Biochemist: The target is a nuclear transport factor 2 family protein from Microbacteriaceae: MNDMQWTDEDSARLAFEALAADHPSRVAKAFNDLFHQDDLMASVLEMFVTPEACADWGDFSDGKRFFLDQAIAISTRALRPKEANDVAYVKLVPDSGAYLVKQPRQNVIAYVTFVWRPELHGWRIHSIGQPAPPYLLPRTDLGGTAPRYESDVEVSMESKG

The starting minibinder is: MVSESEIEKFILKFMVEYFDEEDVEDYVEFLKYWKKNPDGVHFFNPKTEERIEEKIKKLQKKR

Predicted structure:
Amino acid sequence: MNDMQWTDEDSARLAFEALAADHPSRVAKAFNDLFHQDDLMASVLEMFVTPEACADWGDFSDGKRFFLDQAIAISTRALRPKEANDVAYVKLVPDSGAYLVKQPRQNVIAYVTFVWRPELHGWRIHSIGQPAPPYLLPRTDLGGTAPRYESDVEVSMESKG
Amino acid sequence: MVSESEIEKFILKFMVEYFDEEDVEDYVEFLKYWKKNPDGVHFFNPKTEERIEEKIKKLQKKR
């Protein structure tokens, strides 16, 4: 095991890996936030997506159009099918800001489908749009090893208002 | 050939089987908005729809 040298980039990758091991709703929020950053690198966006689906996503221009052209809120509760604990869905809803919300009152405009990858120790995005049923997903042979987490991510404070 | 409606029914059956009524109602409302905004719904997942169509065709042939 290599010792990691901490830099700003190394700290960001480590923070993403901790985020991805924690909760799919936080991954979805971070993904949305990244489309709002200047000088965003495609290699950073690629970390959020399963390697198998990454080739289908191209240059992420559809994501940029979707996330930048709309005010998106992310549900704090991830949906987990009881049959497949390595799969999760996060609802995206329209809102006045890109925040986590406990009970969205507006219609869902997309589902983010996540797969837990034990070899990556974290959740990865498979698709955005329709919720993809688990038996259609590229899952590892290890299955069912995703860690438990709170059903909701706590939302105690909004950024700047 | 698998229609858009058949794909929607397939996913709805999955949602009904695995989730609570409130989450199913959210999915039904999503479908209403999805039909009004066809350009927005497929921006990251054309292969996922193809896989769903293939699965539906396999299930239809087994019956």

Where do they meet?

Structural biologist: Binder helix 1 lies along the target's proline-rich stretch from Pro131 to Tyr135. Helix 2 crosses the strands bearing Lys91 and Tyr111, and helix 3 reaches Trp57, Asp62 and Ile128. The structures are modelled, so every binding effect is a prediction too. We compare each variant with the parent, the best design so far.

Biochemist: Does p.Tyr27Trp+p.Glu29Arg+p.Phe30Leu damage the interface?

Structural biologist: Yes, predicted binding suffers badly, and no reliable pose emerges. In the parent's helix 2, Tyr27 hydrogen-bonds to target Tyr111 and Gln130, Phe30 covers the target from Val108 to Tyr111, and Glu29 only grazes Asn107. Reshaping both aromatics may spoil the fit, but I can't single out one change.

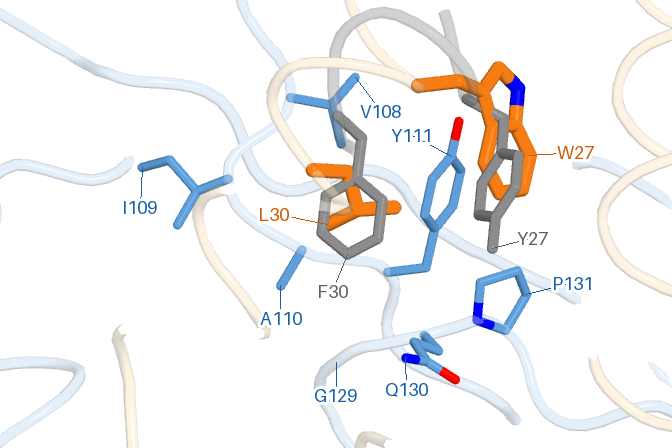
Binder changes p.Phe30Leu and p.Tyr27Trp near target Ile109, Tyr111 and Gln130, with old side chains gray, new ones orange and target residues blue. In every panel, a dashed line is a polar contact in that particular model; the description keeps to bonds found in a majority of the models.

Biochemist: A quick check on p.Asp23Tyr+p.Tyr27Arg+p.Lys47Arg: gain, loss or wash?

Structural biologist: A large predicted loss, with no dependable pose. Binder Asp23 forms salt bridges with target Arg77 and Lys91, which neutral tyrosine cannot keep. Arginine at 27 also removes a ring from against target Pro131. Either could outweigh the conservative swap at 47, beside target Asp56.

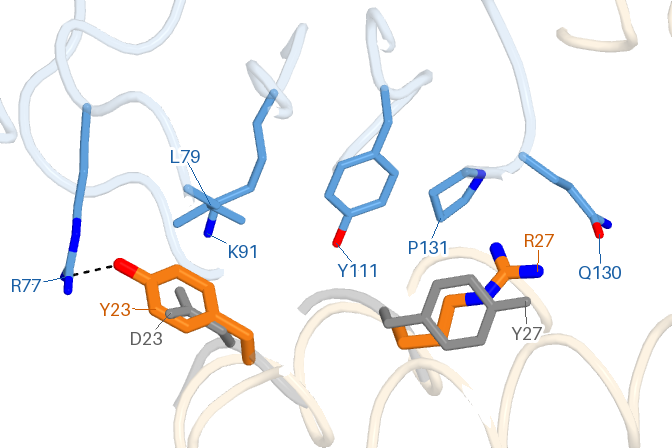
Binder changes p.Asp23Tyr and p.Tyr27Arg near target Arg77, Lys91, Tyr111 and Pro131.

Biochemist: Is p.Glu29His a gain or a loss, in your view?

Structural biologist: Neither, by prediction. Histidine rests against target Asn107, which the glutamate only brushes, but that peripheral contact seems to add little. The parent stays.

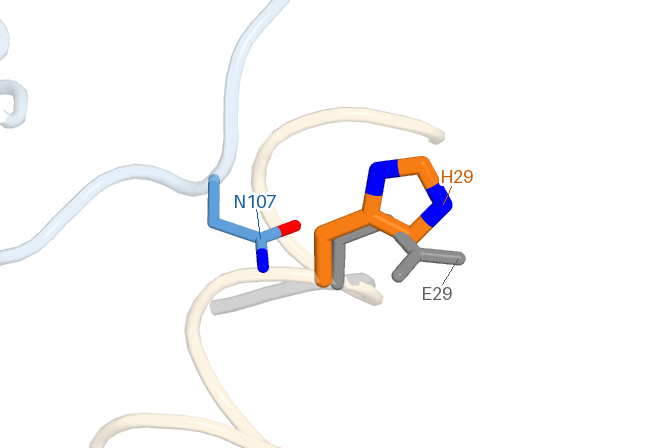
Binder change p.Glu29His beside target Asn107.

Biochemist: Would p.Phe19Leu+p.Glu22Tyr+p.Lys55Asn outcompete the parent?

Structural biologist: No, it is expected to lose heavily, and its placement is uncertain. Binder Phe19, in the loop after helix 1, nestles against target Leu79, Arg80, Pro81 and Tyr89, a patch leucine may underfill. Binder Lys55 lies along target Tyr135 and Leu136, which shorter asparagine might not reach, while Glu22 has no lasting contact. Their separate effects are unknown.

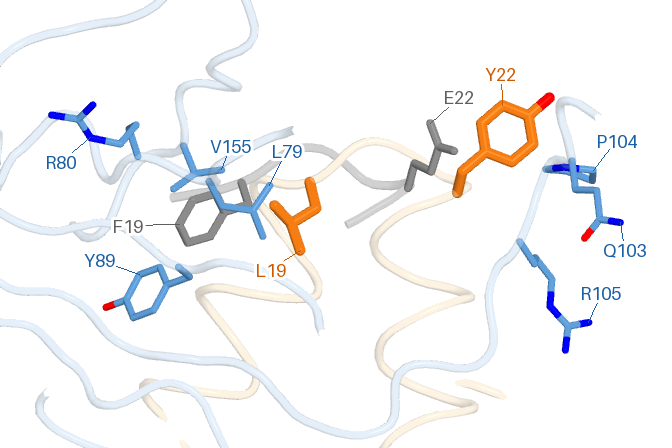
Binder changes p.Phe19Leu and p.Glu22Tyr near target Leu79, Arg80, Tyr89 and Arg105.

Biochemist: Does p.Phe10Ala harm the interface?

Structural biologist: No, predicted binding holds. Alanine in helix 1 gives up most of the ring's contact with target Tyr135, while binder Phe43 picks up target Ser127. The ring seems dispensable, but removing it brings no advantage, so the parent stays.

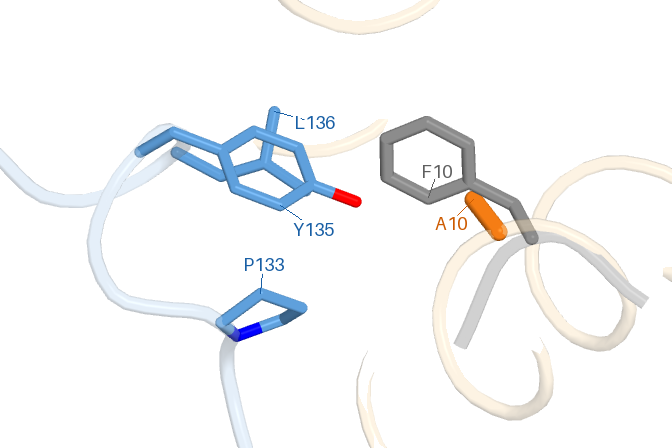
Binder change p.Phe10Ala near target Pro133, Tyr135 and Leu136.

Biochemist: And p.Tyr18Gln+p.Phe44Leu+p.Pro46Lys: gain, loss or wash?

Structural biologist: A predicted gain, and this becomes the parent. At the end of helix 1, Gln18 keeps the tyrosine's contacts with target Pro81 and Glu83 and adds hydrogen bonds to the backbone of Lys82 and Glu83. A flexible amide suits such exposed loop backbone.

In helix 3, Leu44 still meets target Trp57 and Ile128, but loses Asp62, Gly63 and a backbone hydrogen bond to Trp57. Lys46 just brushes target Asp62, and replacing proline may steady the helix. No one change can claim the credit.

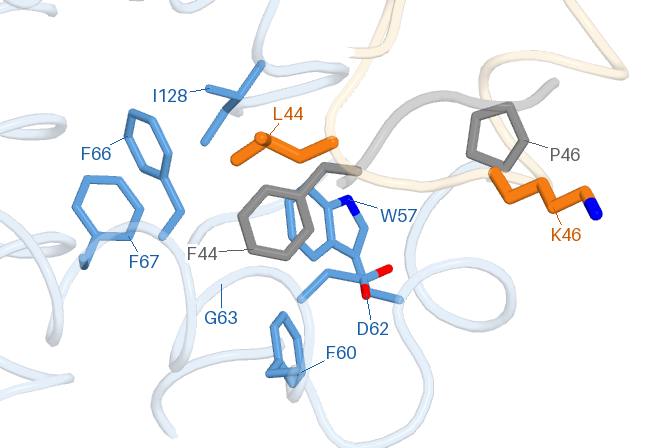
Binder changes p.Phe44Leu and p.Pro46Lys near target Trp57, Asp62, Phe66 and Ile128.

Biochemist: Which way does p.Ile56Met go?

Structural biologist: Seemingly neither way in the model. Isoleucine in helix 3 touches target Leu136, and methionine finds no steady partner. Elsewhere, binder Asn45 gains target Gly129, while Tyr27 loses its packing with Gln130. These shifts may cancel, and we keep Ile56.

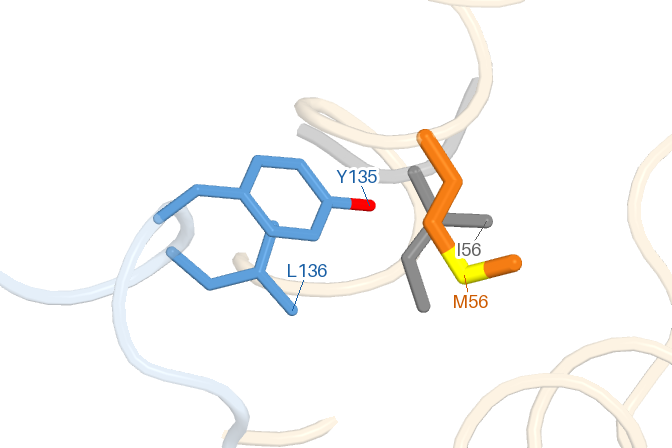
Binder change p.Ile56Met near target Tyr135 and Leu136.

Biochemist: Would p.Gly40Lys+p.Phe43Leu+p.Thr48Gln beat the parent?

Structural biologist: Plausibly not; they are modelled as evenly matched. Binder Lys40, in a loop, skims target Phe66 and Gln70, and position 43 trades faint contacts with Ile128 and Gly129 for one with Asp62. Gln48 reaches further than threonine, meeting target Asp56 and Ser127 and hydrogen-bonding to the His126 backbone. Binder Glu22 also pairs with target Arg105. The extra contacts bring no net benefit, so nothing carries forward.

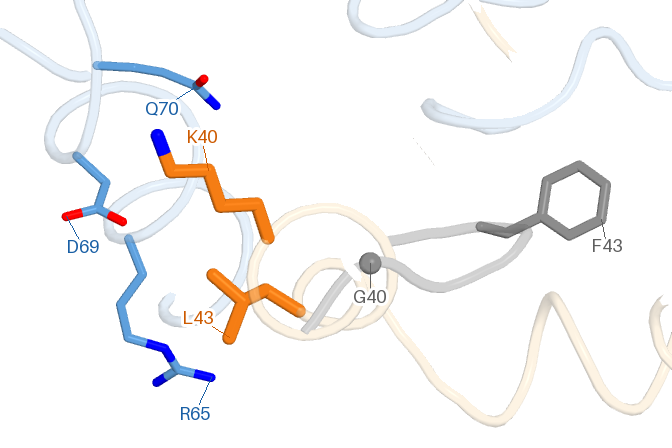
Binder changes p.Phe43Leu and p.Gly40Lys near target Arg65, Asp69 and Gln70, with the old binder laid onto the new pose.

Biochemist: Does p.Thr48Gln alone damage the interface?

Structural biologist: No, binding is expected to hold, and the parent stays. Threonine lightly touches target Asp56, His126 and Ser127, whereas glutamine settles against Ser127, this time without the hydrogen bond. A longer polar side chain seems merely tolerated here.

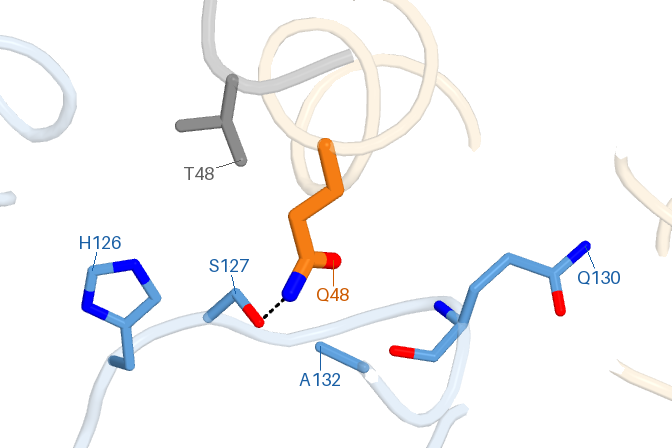
Binder change p.Thr48Gln near target His126 and Ser127, with the old binder laid onto the new pose.

Biochemist: Next, p.Tyr27Trp alone: gain, loss or wash?

Structural biologist: A large predicted loss, leaving no credible pose. Binder Tyr27 fits against target Tyr111, Gln130 and Pro131, with a backbone hydrogen bond to Tyr111 and another bond to Gln130. Tryptophan is bulkier and lacks the hydroxyl, so I infer that this spot needs tyrosine's shape and polarity. This change could by itself account for the first variant's result.

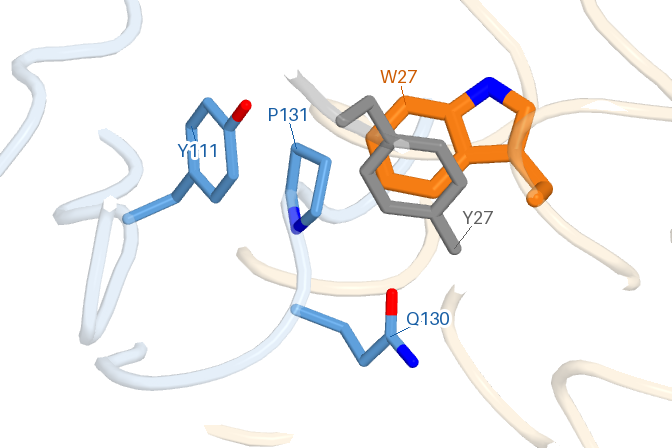
Binder change p.Tyr27Trp near target Tyr111, Gln130 and Pro131, with the variant laid onto the parent's pose.

Biochemist: Do you see p.Glu49Met as a gain or a loss?

Structural biologist: A gain, by prediction, and it joins the parent. Glutamate here in helix 3 has no stable target contact, while methionine lies against Gln130. A flexible nonpolar chain can cover that glutamine's methylene groups without the cost of burying a charge, which may explain the benefit.

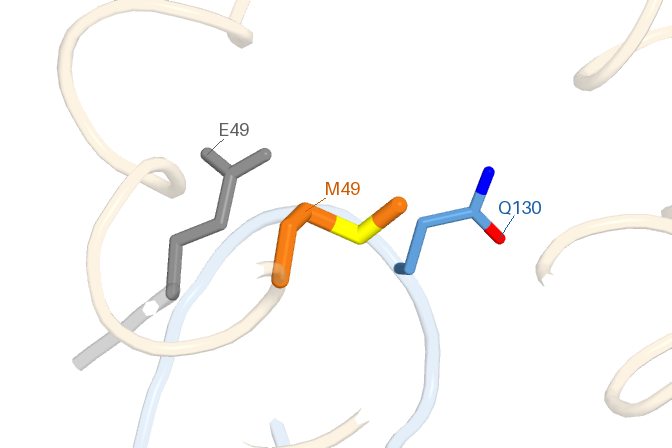
Binder change p.Glu49Met beside target Gln130.

Biochemist: Would p.Tyr33Phe outcompete the parent?

Structural biologist: No, it is predicted to lose. Both rings, in helix 2, rest on target Ile109, so the contacts don't explain it. Only the hydroxyl is removed. It may suit a partly exposed position, but that is a guess.

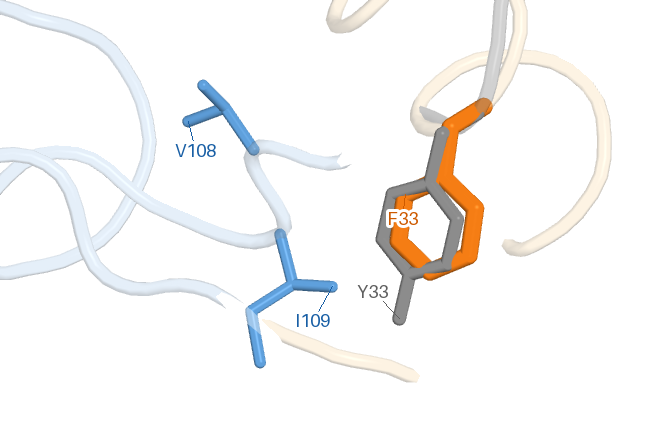
Binder change p.Tyr33Phe near target Val108 and Ile109.

Biochemist: Does p.Ile11Val hurt the interface?

Structural biologist: No, it benefits predicted binding, and we carry it forward. Valine in helix 1 keeps target Pro131 and lets go of Gln130, while binder Thr48 gains target Ala132. Trimming one carbon may let the helices settle better around this loop.

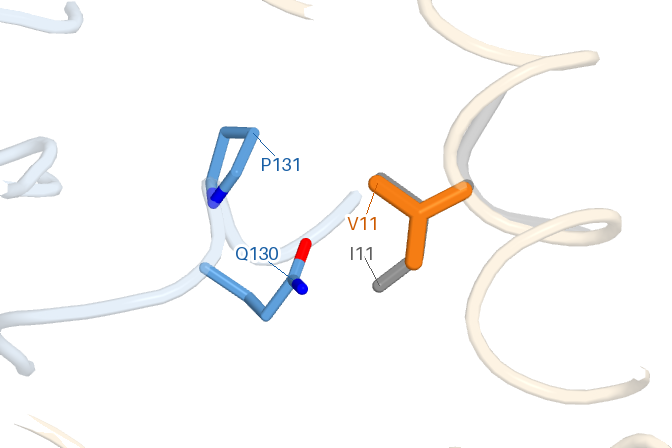
Binder change p.Ile11Val near target Gln130 and Pro131.

Biochemist: How about p.Phe43Leu alone: gain, loss or wash?

Structural biologist: A predicted loss. In this parent, Phe43 in helix 3 lies against target Asp62, Arg65 and Phe66. Leucine only skims the first two and misses Phe66. Binder Val41 also loses target Ala110 and Gly129, though Trp34 gains Gly129. The ring seems to matter once it is well seated. In the earlier combined variant it had little contact to lose, and other changes came along.

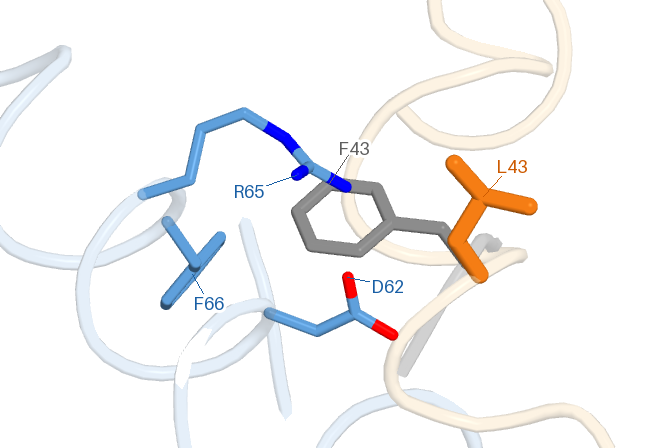
Binder change p.Phe43Leu near target Asp62, Arg65 and Phe66.

Biochemist: Is p.Glu22Asp+p.Tyr33Phe+p.Asn45Ser a gain or a loss?

Structural biologist: A large loss in the model, with no trustworthy pose. Binder Asn45 in helix 3 hydrogen-bonds to the backbone of target Ile128 and Gln130, a span serine may be too short to bridge. Binder Glu22 has no steady partner, but p.Tyr33Phe is already unfavorable alone, so I can't pin this on the serine.

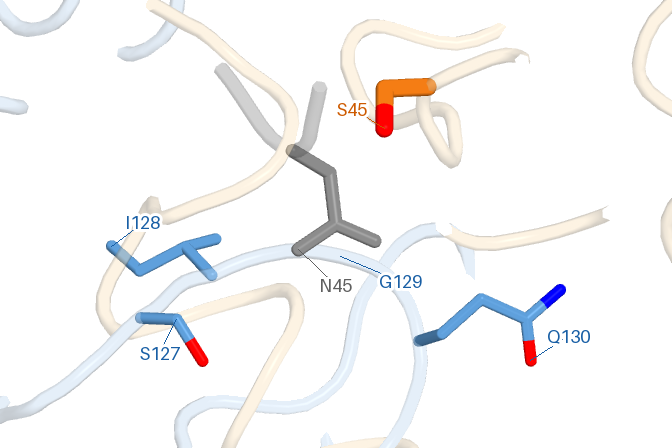
Binder change p.Asn45Ser near target Ile128, Gly129 and Gln130, with the variant laid onto the parent's pose.

Biochemist: Would p.Tyr33Phe alone outcompete the parent, now that it carries Val11?

Structural biologist: No, it is predicted to lose by a wide margin. The pose shifts, Phe33 no longer holds target Ile109, and binder Asp26 loses its packing with target Lys91. Tyrosine is favored in both backgrounds, though the hydroxyl's role remains unclear. The preceding loss therefore needn't involve position 45 at all.

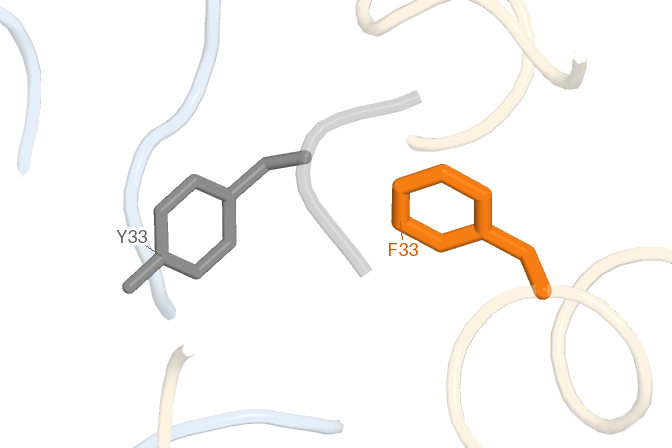
Binder change p.Tyr33Phe, with the old binder laid onto the new pose and no target residue close enough to draw.

Biochemist: Does p.Lys62Leu damage the interface?

Structural biologist: Yes, predicted binding suffers, so the lysine stays. Neither side chain, in the binder's tail, makes lasting contact with the target. Binder Asn45 loses its packing with target Ile128, but the contacts don't explain how so distant a change would do that.

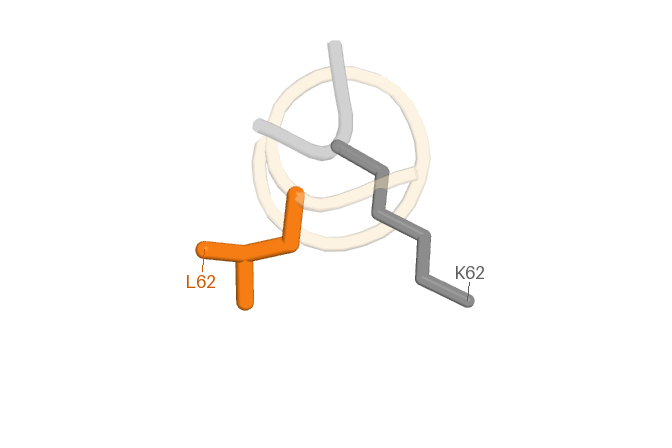
Binder change p.Lys62Leu, with no target residue close enough to draw.

Biochemist: Which design comes out best overall?

Structural biologist: The one carrying p.Ile11Val+p.Tyr18Gln+p.Phe44Leu+p.Pro46Lys+p.Glu49Met. It is predicted to bind far better than the start, with a confidently modelled interface.

Its sequence is: MVSESEIEKFVLKFMVEQFDEEDVEDYVEFLKYWKKNPDGVHFLNKKTMERIEEKIKKLQKKR

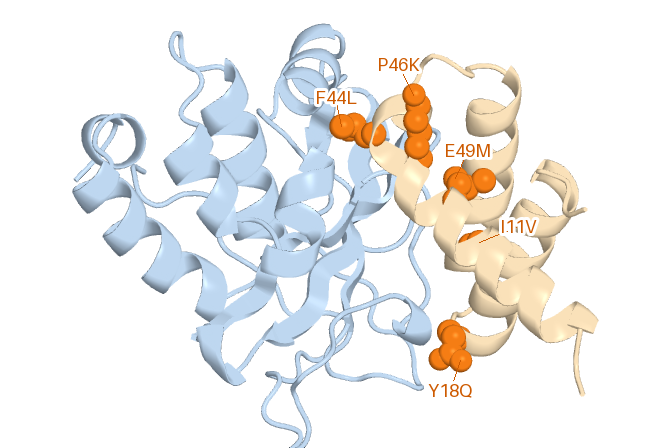
The whole final complex, with the target pale blue, the binder pale orange and side chains that differ from the start as orange spheres.

Biochemist: So what does this target want from a binder?

Structural biologist: The predictions favor a close fit around target Gln130 and Pro131: tyrosine at binder position 27, compact valine at 11 and nonpolar methionine at 49. They also favor tyrosine at 33 against target Ile109, and phenylalanine at 43 against Arg65 and Phe66. Gln18, Leu44 and Lys46 are favored as a set, with the glutamine bonding to the target's loop backbone.

Other binder contacts look worth keeping, though none is changed in isolation: aromatic Phe19 and Phe30 on largely nonpolar patches, acidic Asp23 facing target Arg77 and Lys91, and the Asn45 amide on target backbone. Binder positions 10, 29, 48 and 56 tolerate the changes tried.

The models argue against tryptophan at 27, phenylalanine at 33, leucine replacing a well-seated Phe43, and leucine at 62. Extra contacts at the rim do not by themselves improve predicted binding.